A phenylalanine sits among the helices of our target, offering a flat, greasy ring for a binder to lean on. The target is an abortive infection protein-like C-terminal domain-containing protein from Hyphomicrobiales.

Here is its sequence: MEKSITATLRTAIVDALYPISANMLADVCEAVGLAPGTRDEAFSSKQRYVSKRLLKLPPENVLDIARNVHSEYPTEDLERALRRAVQSYPADSTISNSLASFDESGVHTIWQRALGRRESDPEGALTLARTLLEEVCKHIIEASGKTYGEKDELPRLYRTAAECLNLAPDQHTEDIFKRILGGCQTVVEGLGSIRNRLSDAHGKGRKPARPSARHAALAVNLAGAMTTFLVQTWNERNA

And here is our starting minibinder: MSAIDRNLAIMYDNMRDTYDRVKAIIRAYRERNDDDDDDDDDDDDDEDREDDREFLRMLEELLEWTEEVMEAIREYLRRRR

Here is the predicted structure of the unmutated complex.
């Protein structure tokens, strides 16, 4: 999550909790998930009490605190800050770092384009999400010394890449891991079906409003999560 | 914890964050639209609402598949503790 977004959330949380009396502040802060403290500390400065505890938290935890505070002490500024933060996902930076370390520079570029289009061009972002998965799978297959058909669709590419990685770890966990791979393939197949439906809706001269953008966000970040797993696993087997 | 176990845990965390946020947003969207469905407007609104409902069904289907993956990963990691 971007640093300016996190700073805005912290300020909004502090402001939302400021009307709480110093006598109650420690209890309220603990109830919303902030670290324990003393009433003397809260009486010294309510603002510093809250901000000190927020500064110790990773951005993801600040977002969770903001949600808890908004549920109990809603303000317009906090709602706006939360809405802005939802457009940015904590996983974005983790995925970006993992894909930047992959030697295929085209893959990182595809990911960055998909990220930038989740809100403004959902259909383009969905297409890029499929392309991202396809290119990572193709690279792993080729690097493993194997081939794929030029007409192979994403579900087949994904299965072949997973086989190249030899992801069956041991006997007593094999059935659960098979469920993981089967579920991932179902997600991949769903991405294909959704892409076709989004293209049809766009061709009617309208985009679906919020569901289409939320669909693109889910699809892009699922594709990012799956490709991160594939890339990390491939790098570690080939290090 | 093996490298595969760590990589699956990372995958789970990445998927969970996006899943939870999108699910909450869809729930809020449905609650607003159920309150406003009783409207008096033109033919284009009916076609847009049918498209929106279809996209919501597809998105929820994708969320269900995602949840199955997340649960399978969670069960796998739990067994290896």
């Amino acid at each position: 999550m971007e640093k300016s977004i996190t700073a805005t959330l912290r300020t909004a949380i502090v402001d939302a909790l400021y009307p709480i009396s110093a006598n109650m502040l420690a209890d309220v802060c603990e109830a919303v998930g902030l670290a324990p403290g003393t009433r003397d500390e809260a009486f010294s400065s309510k603002q510093r009490y809250v901000s000190k505890r927020l500064l110790k938290l990773p951005p993801e935890n600040v977002l969770d605190i903001a949600r808890n505070v908004h549920s109990e002490y809603p303000t317009e500024d906090l709602e706006r800050a939360l809405r802005r933060a939802v457009q940015s996902y904590p996983a974005d930076s983790t995925i970006s770092n993992s894909l930047a370390s992959f030697d295929e520079s085209g893959v990182h570029t595809i990911w960055q384009r998909a990220l930038g289009r989740r809100e403004s061009d959902p259909e383009g972002a969905l297409t890029l999400a499929r392309t991202l998965l396809e290119e990572v799978c193709k690279h792993i297959i080729e690097a493993s010394g194997k081939t794929y058909g030029e007409k192979d669709e994403l579900p087949r590419l994904y299965r072949t890449a997973a086989e190249c990685l030899n992801l069956a770890p041991d006997q007593h966990t094999e059935d659960i891991f098979k469920r993981i791979l089967g579920g991932c393939q179902t997600v991949v197949e769903g991405l294909g079906s959704i892409r076709n439906r989004l293209s049809d809706a766009h061709g009617k001269g309208r985009k679906p409003a919020r569901p289409s953008a939320r669909h693109a966000a889910l699809a892009v970040n699922l594709a990012g999560a799956m490709t991160t797993f594939l890339v990390q696993t491939w790098n570690e087997r080939n290090a | 914890m093996s490298a595969i176990d760590r990589n699956l845990a990372i995958m789970y965390d990445n998927m969970r964050d996006t899943y939870d946020r999108v699910k909450a947003i869809i729930r809020a969207y449905r609650e607003r639209n159920d309150d406003d469905d009783d409207d008096d407007d033109d033919d284009d609104d009916d076609e847009d609402r049918e498209d929106d409902r279809e996209f919501l069904r597809m998105l929820e289907e994708l969320l269900e598949w995602t949840e199955e993956v997340m649960e399978a990963i969670r069960e796998y990691l739990r067994r290896r503790r």

Every structure and outcome you'll meet is computed, not measured. The binder lays two helices across the site, the first passing over that ring, Phe229. Residues I number above 81 are the target's, and the rest are the binder's. Each variant is built on, and compared with, the best design so far, the template.

We begin with Asp52 to Trp and Arg80 to His, which the modeled complex suggests loosen binding drastically. No reliable pose emerges. Asp52 had no steady contact, while Arg80 formed a salt bridge with Asp170 and touched Thr173. We can't yet assign blame.

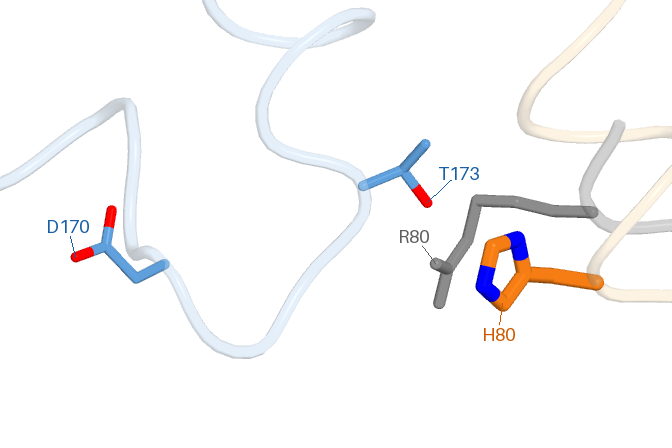
Arg80 to His near Asp170 and Thr173, with the old side chain gray, the new one orange and target residues blue. Dashes in these pictures mark polar contacts in a single prediction; the discussion ignores those that don't recur across predictions.

Now pair Arg80 to His with Ile26 to Leu, and the model suggests higher affinity. His80 trades the Asp170 salt bridge for a hydrogen bond to Glu174, and Leu26 grazes Arg214. Histidine is evidently acceptable, casting suspicion on the earlier Trp52. This becomes the template.

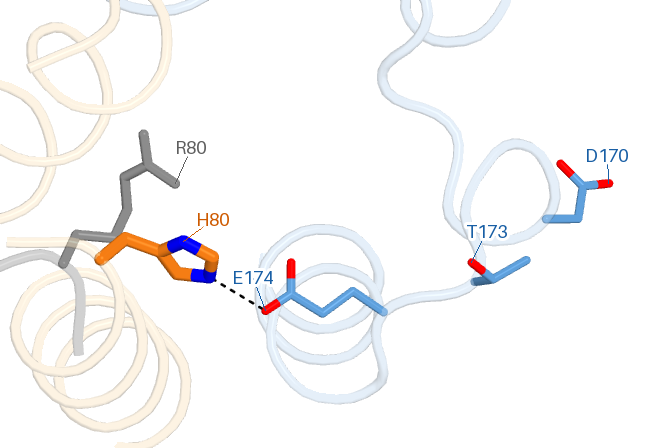
Arg80 to His, with Asp170, Thr173 and Glu174.

Following Asn7 to Arg and Met11 to Leu, the complex is predicted to be more stable. Asn7 touched Phe229 and hydrogen-bonded to Glu236. The longer, positive arginine lies along Phe229 and Gln232, hydrogen-bonds to Thr233 and forms a salt bridge with Glu236. Leu11 keeps Phe229, exchanging Cys184 and Met226 for Ala225. Either could be responsible, and we carry both forward.

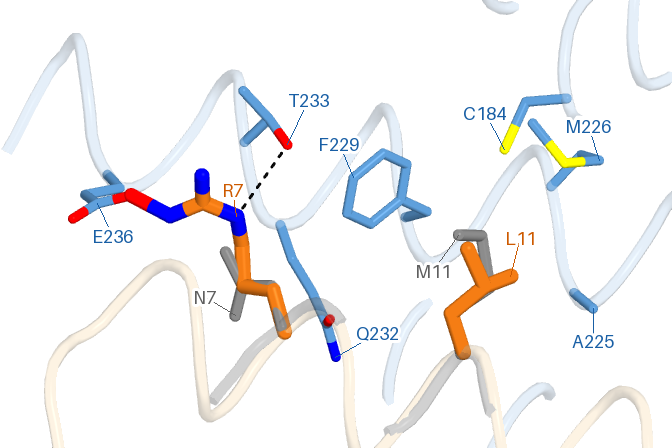
Asn7 to Arg and Met11 to Leu, around Ala225, Phe229, Thr233 and Glu236.

With Leu11 to Val and Thr18 to Ile in place, the binder is predicted to underperform the template badly. It finds no convincing pose. Valine shortens the side chain resting on Ala225 and Phe229, while isoleucine removes a hydroxyl beside Leu218 and Asn221. Either might spoil the fit.

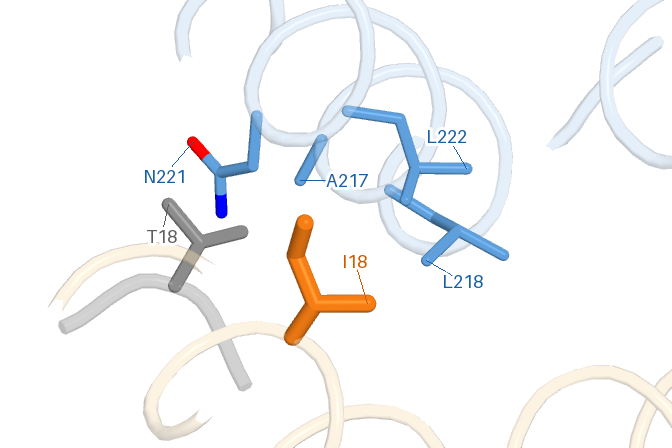
Thr18 to Ile, near Leu218 and Asn221.

When we apply Glu54 to Asp and Arg79 to His, predicted binding persists about unchanged. The shorter Asp54 loses the salt bridge to Arg197, and His79 lets go of Ile176. Those contacts may be dispensable, or offset by a new bridge from Glu75 to Arg179. The template stays.

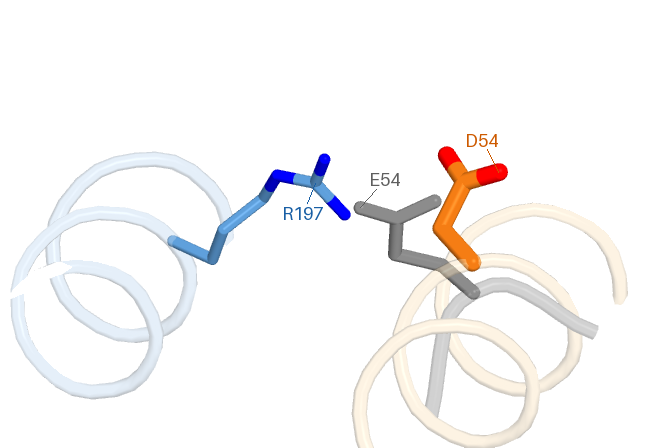
Glu54 to Asp, beside Arg197.

The modeled complex suggests that Asp17 to Val with Met58 to Trp hardly changes binding. Val17 leaves Pro90 and Ala91, just brushing Asn221. Trp58 keeps Ile194 and swaps Arg197 for Leu218. There seems to be room for a large ring, but we keep the template.

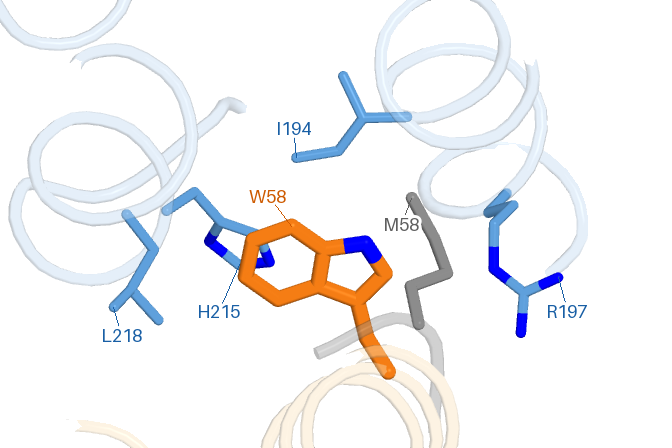
Met58 to Trp, among Ile194, Arg197 and Leu218.

Next, Arg7 to His and Asp51 to Gln leave modeled affinity far lower, with no trustworthy pose. Asp51 only grazed Ala209, whereas Arg7 spanned Phe229 to Glu236. I suspect the short, mostly neutral histidine, though the pair doesn't prove it.

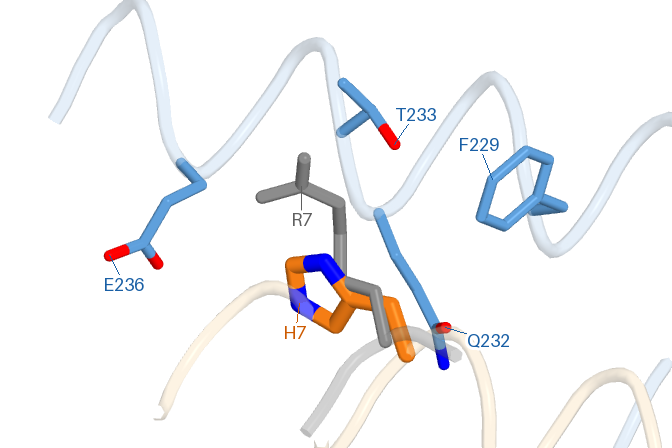
Arg7 to His, with Phe229, Gln232, Thr233 and Glu236.

Following Phe55 to Trp and Leu62 to Met, the computed complex is more stable. Trp55 keeps the packing and backbone hydrogen bond with His215, but releases Ala209 and Leu198, the latter picked up by Met58. Met62 holds Ile194 and Leu218 while trading Gly190 and Leu191 for His215 and Ala219. Its flexible chain may suit this hydrophobic surface, though the credit can't be divided. Thr18 also gains a hydrogen bond to Asn221. This is our new template.

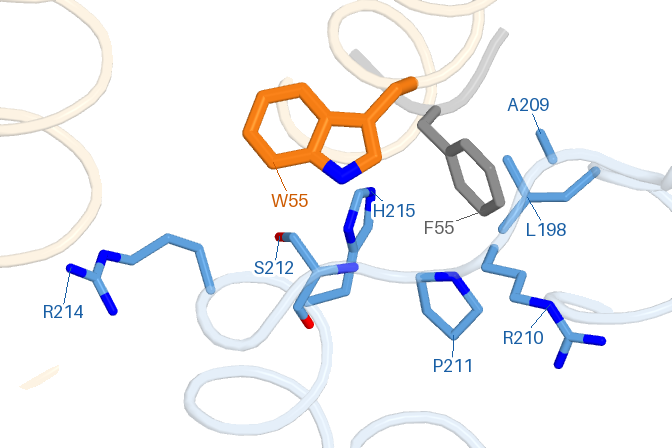
Phe55 to Trp, near Leu198, Ala209 and His215.

With Leu8 to Gly and Glu61 to Asp, the binder is predicted to fall far behind. Leu8 covered Phe177, Ile180 and Phe229, and glycine has no side chain to offer them. Asp61 loses the salt bridge to Arg197. The pose shifts, and Ile4 leaves both phenylalanines. Stripping that hydrophobic patch is my likelier explanation.

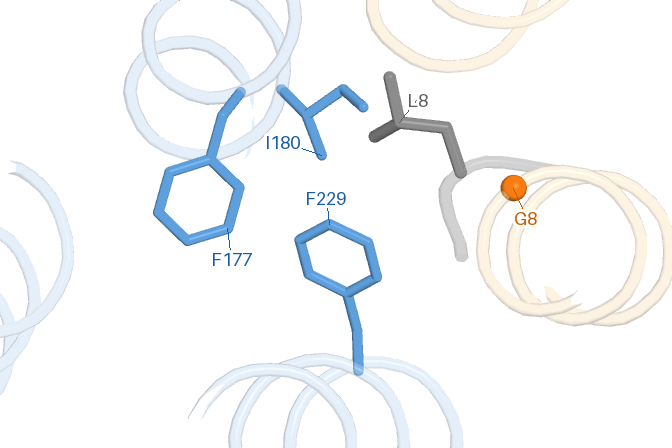
Leu8 to Gly, facing Phe177, Ile180 and Phe229.

Apply Asn33 to Leu and Met58 to Val, and modeled binding should stay much the same. Neither residue at 33 holds the target. Val58 loses Arg197 but keeps Ile194 and Leu198, so hydrophobic character may matter more here than size. We keep the template.

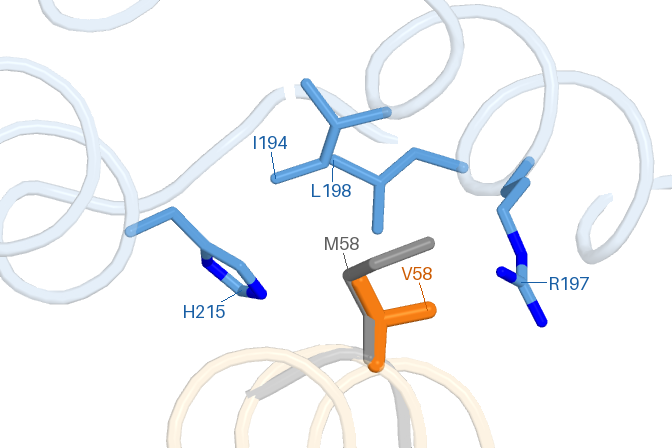
Met58 to Val, with Ile194, Arg197 and Leu198.

The modeled complex suggests that Asp51 to Asn and Glu71 to Asp make little difference to binding. Neutral Asn51 drops the salt bridge to Arg206 but preserves the hydrogen bond to His202. Either acid at 71 only skims Arg179. The charge at 51 looks optional, and the template stands.

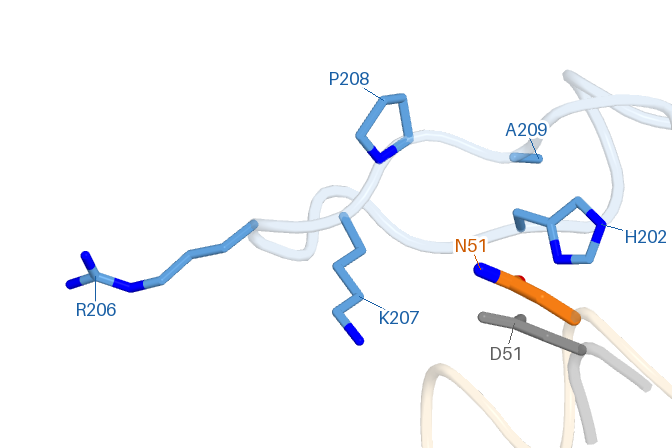
Asp51 to Asn, beside His202 and Arg206.

Ala3 to Leu with Glu68 to Asp leaves predicted affinity roughly where it was. Leu3 rests more fully against Glu236, while the shorter Asp68 loses its salt bridge with Arg179. Both effects may be small, or they may cancel. Neither mutation is kept.

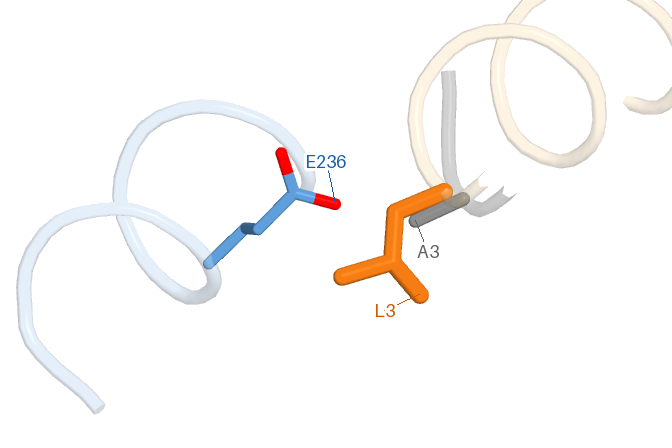
Ala3 to Leu, next to Glu236.

Following Leu11 to Val and Glu71 to Gly, the modeled complex is much less stable. Val11 still touches Ala225 and Phe229, and Glu71 had hardly any contact to lose, so the local contacts explain little. Nearby, Ile10 leaves Gln232 and Asn14 leaves Ala225. Valine and glycine both form helices less readily than the residues they replace, which may matter. Both Val11 variants fare poorly, though each carries a second mutation.

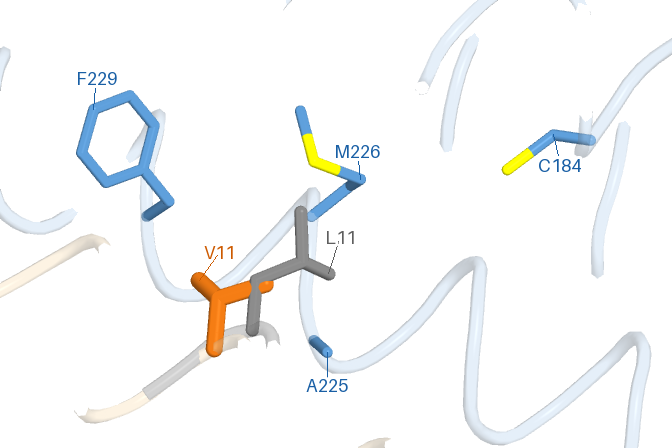
Leu11 to Val, near Ala225 and Phe229.

With Thr18 to Tyr and Tyr76 to Met, the binder is predicted to underperform by a wide margin. Met76 retains Ile176, Phe177 and Ile180. Tyr18 keeps Leu218 and gains Leu222, but loses Tyr89 and the Asn221 hydrogen bond. As with isoleucine earlier, a larger residue may fit poorly at 18, although losing the ring at 76 could also count.

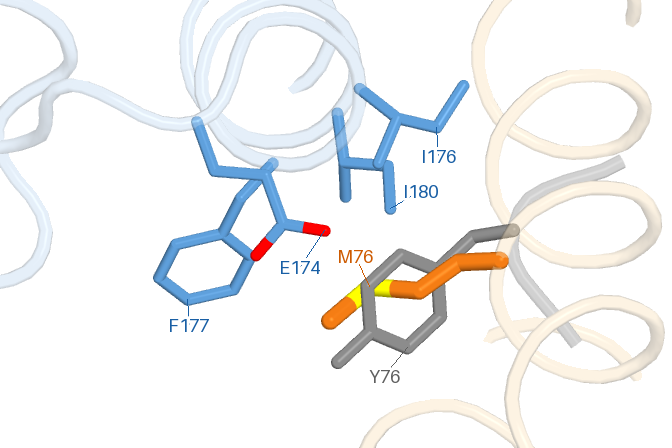
Tyr76 to Met, against Ile176, Phe177 and Ile180.

When Arg7 to Lys and Glu54 to Asp are applied, binding is expected to hold about steady. Lysine, also long and positive, packs against Phe229 and Gln232, hydrogen-bonds to Thr233 and pairs with Glu236. Asp54 gives up Ala201, apparently cheaply. The template remains.

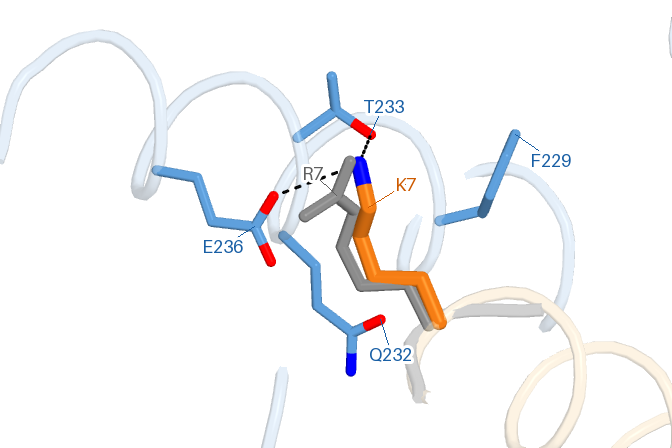
Arg7 to Lys, with Phe229, Thr233 and Glu236.

Combine Arg7 to Lys with Ile25 to Glu, and the modeled complex suggests much looser binding. Lys7 still reaches Phe229 and Glu236, though without the Thr233 hydrogen bond. Since lysine was just tolerated, suspicion falls on Glu25. You might expect it to pair with Arg214, yet it scarcely touches the residue that isoleucine packed against. An arginine's greasy stem can favor a hydrophobic neighbor.

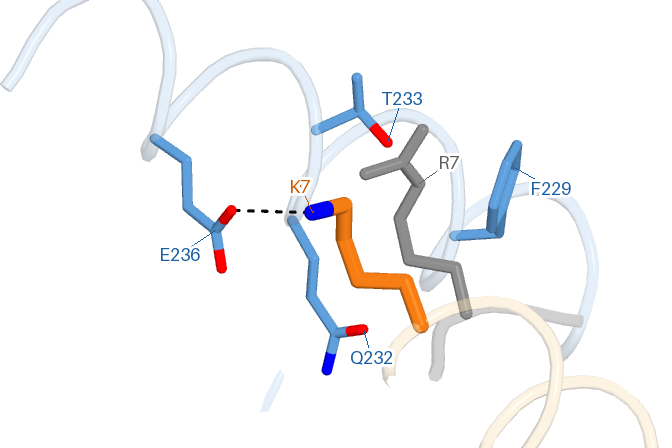
Arg7 to Lys, alongside Phe229, Gln232, Thr233 and Glu236.

The model suggests that Arg21 to Lys and Ile25 to Met leave affinity about where it was. Lys21 keeps Tyr89 and adds a hydrogen bond to the backbone of Ser88. Met25 preserves the packing against Arg214, consistent with a hydrophobic preference there. The template is unchanged.

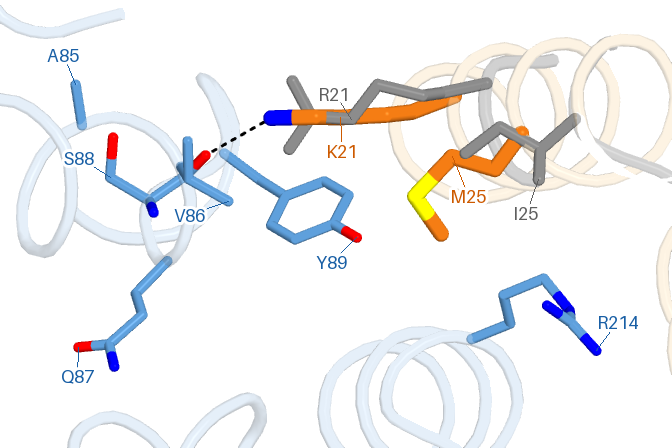
Arg21 to Lys and Ile25 to Met, with Ser88, Tyr89 and Arg214.

So our best design is the variant that introduced Trp55 and Met62, inheriting Arg7, Leu11, Leu26 and His80. It is predicted to bind far better than the start, with a confidently modeled interface.

Its sequence is: MSAIDRRLAILYDNMRDTYDRVKAILRAYRERNDDDDDDDDDDDDDEDREDDREWLRMLEEMLEWTEEVMEAIREYLRRHR

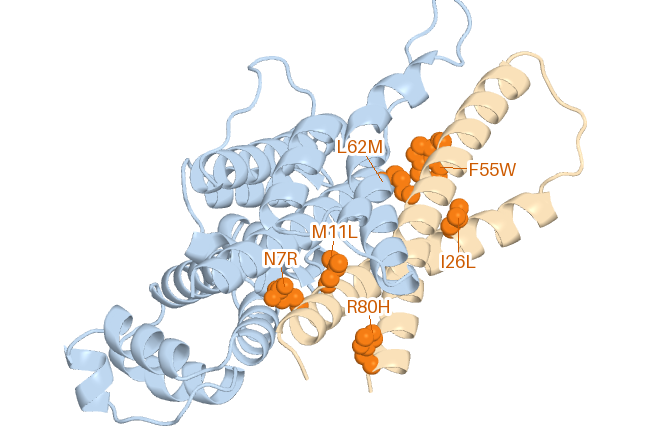
The final complex, with the target pale blue, the binder pale orange and side chains differing from the start as orange spheres.

What does this target want? Remembering that the mutations came in pairs, the predictions favor hydrophobic cover over Phe177, Ile180 and Phe229, supplied by Ile4, Leu8 and Leu11. Beside that, they favor a long, positive side chain at 7, a small, polar threonine at 18 against Asn221, and isoleucine or methionine at 25 against Arg214.

On the second helix, they favor Trp55 with Met62 around His215, and a hydrophobic residue of almost any size at 58. Trp65, Val69 and Tyr76 continue the packing, though the first two were never varied, and His80 reaches Glu174. The salt bridges from 51, 54 and 68 look negotiable.

The predictions argue against histidine at 7, valine at 11, larger residues at 18, glutamate at 25, tryptophan at 52, and glycine within the contacting helices, especially at 8.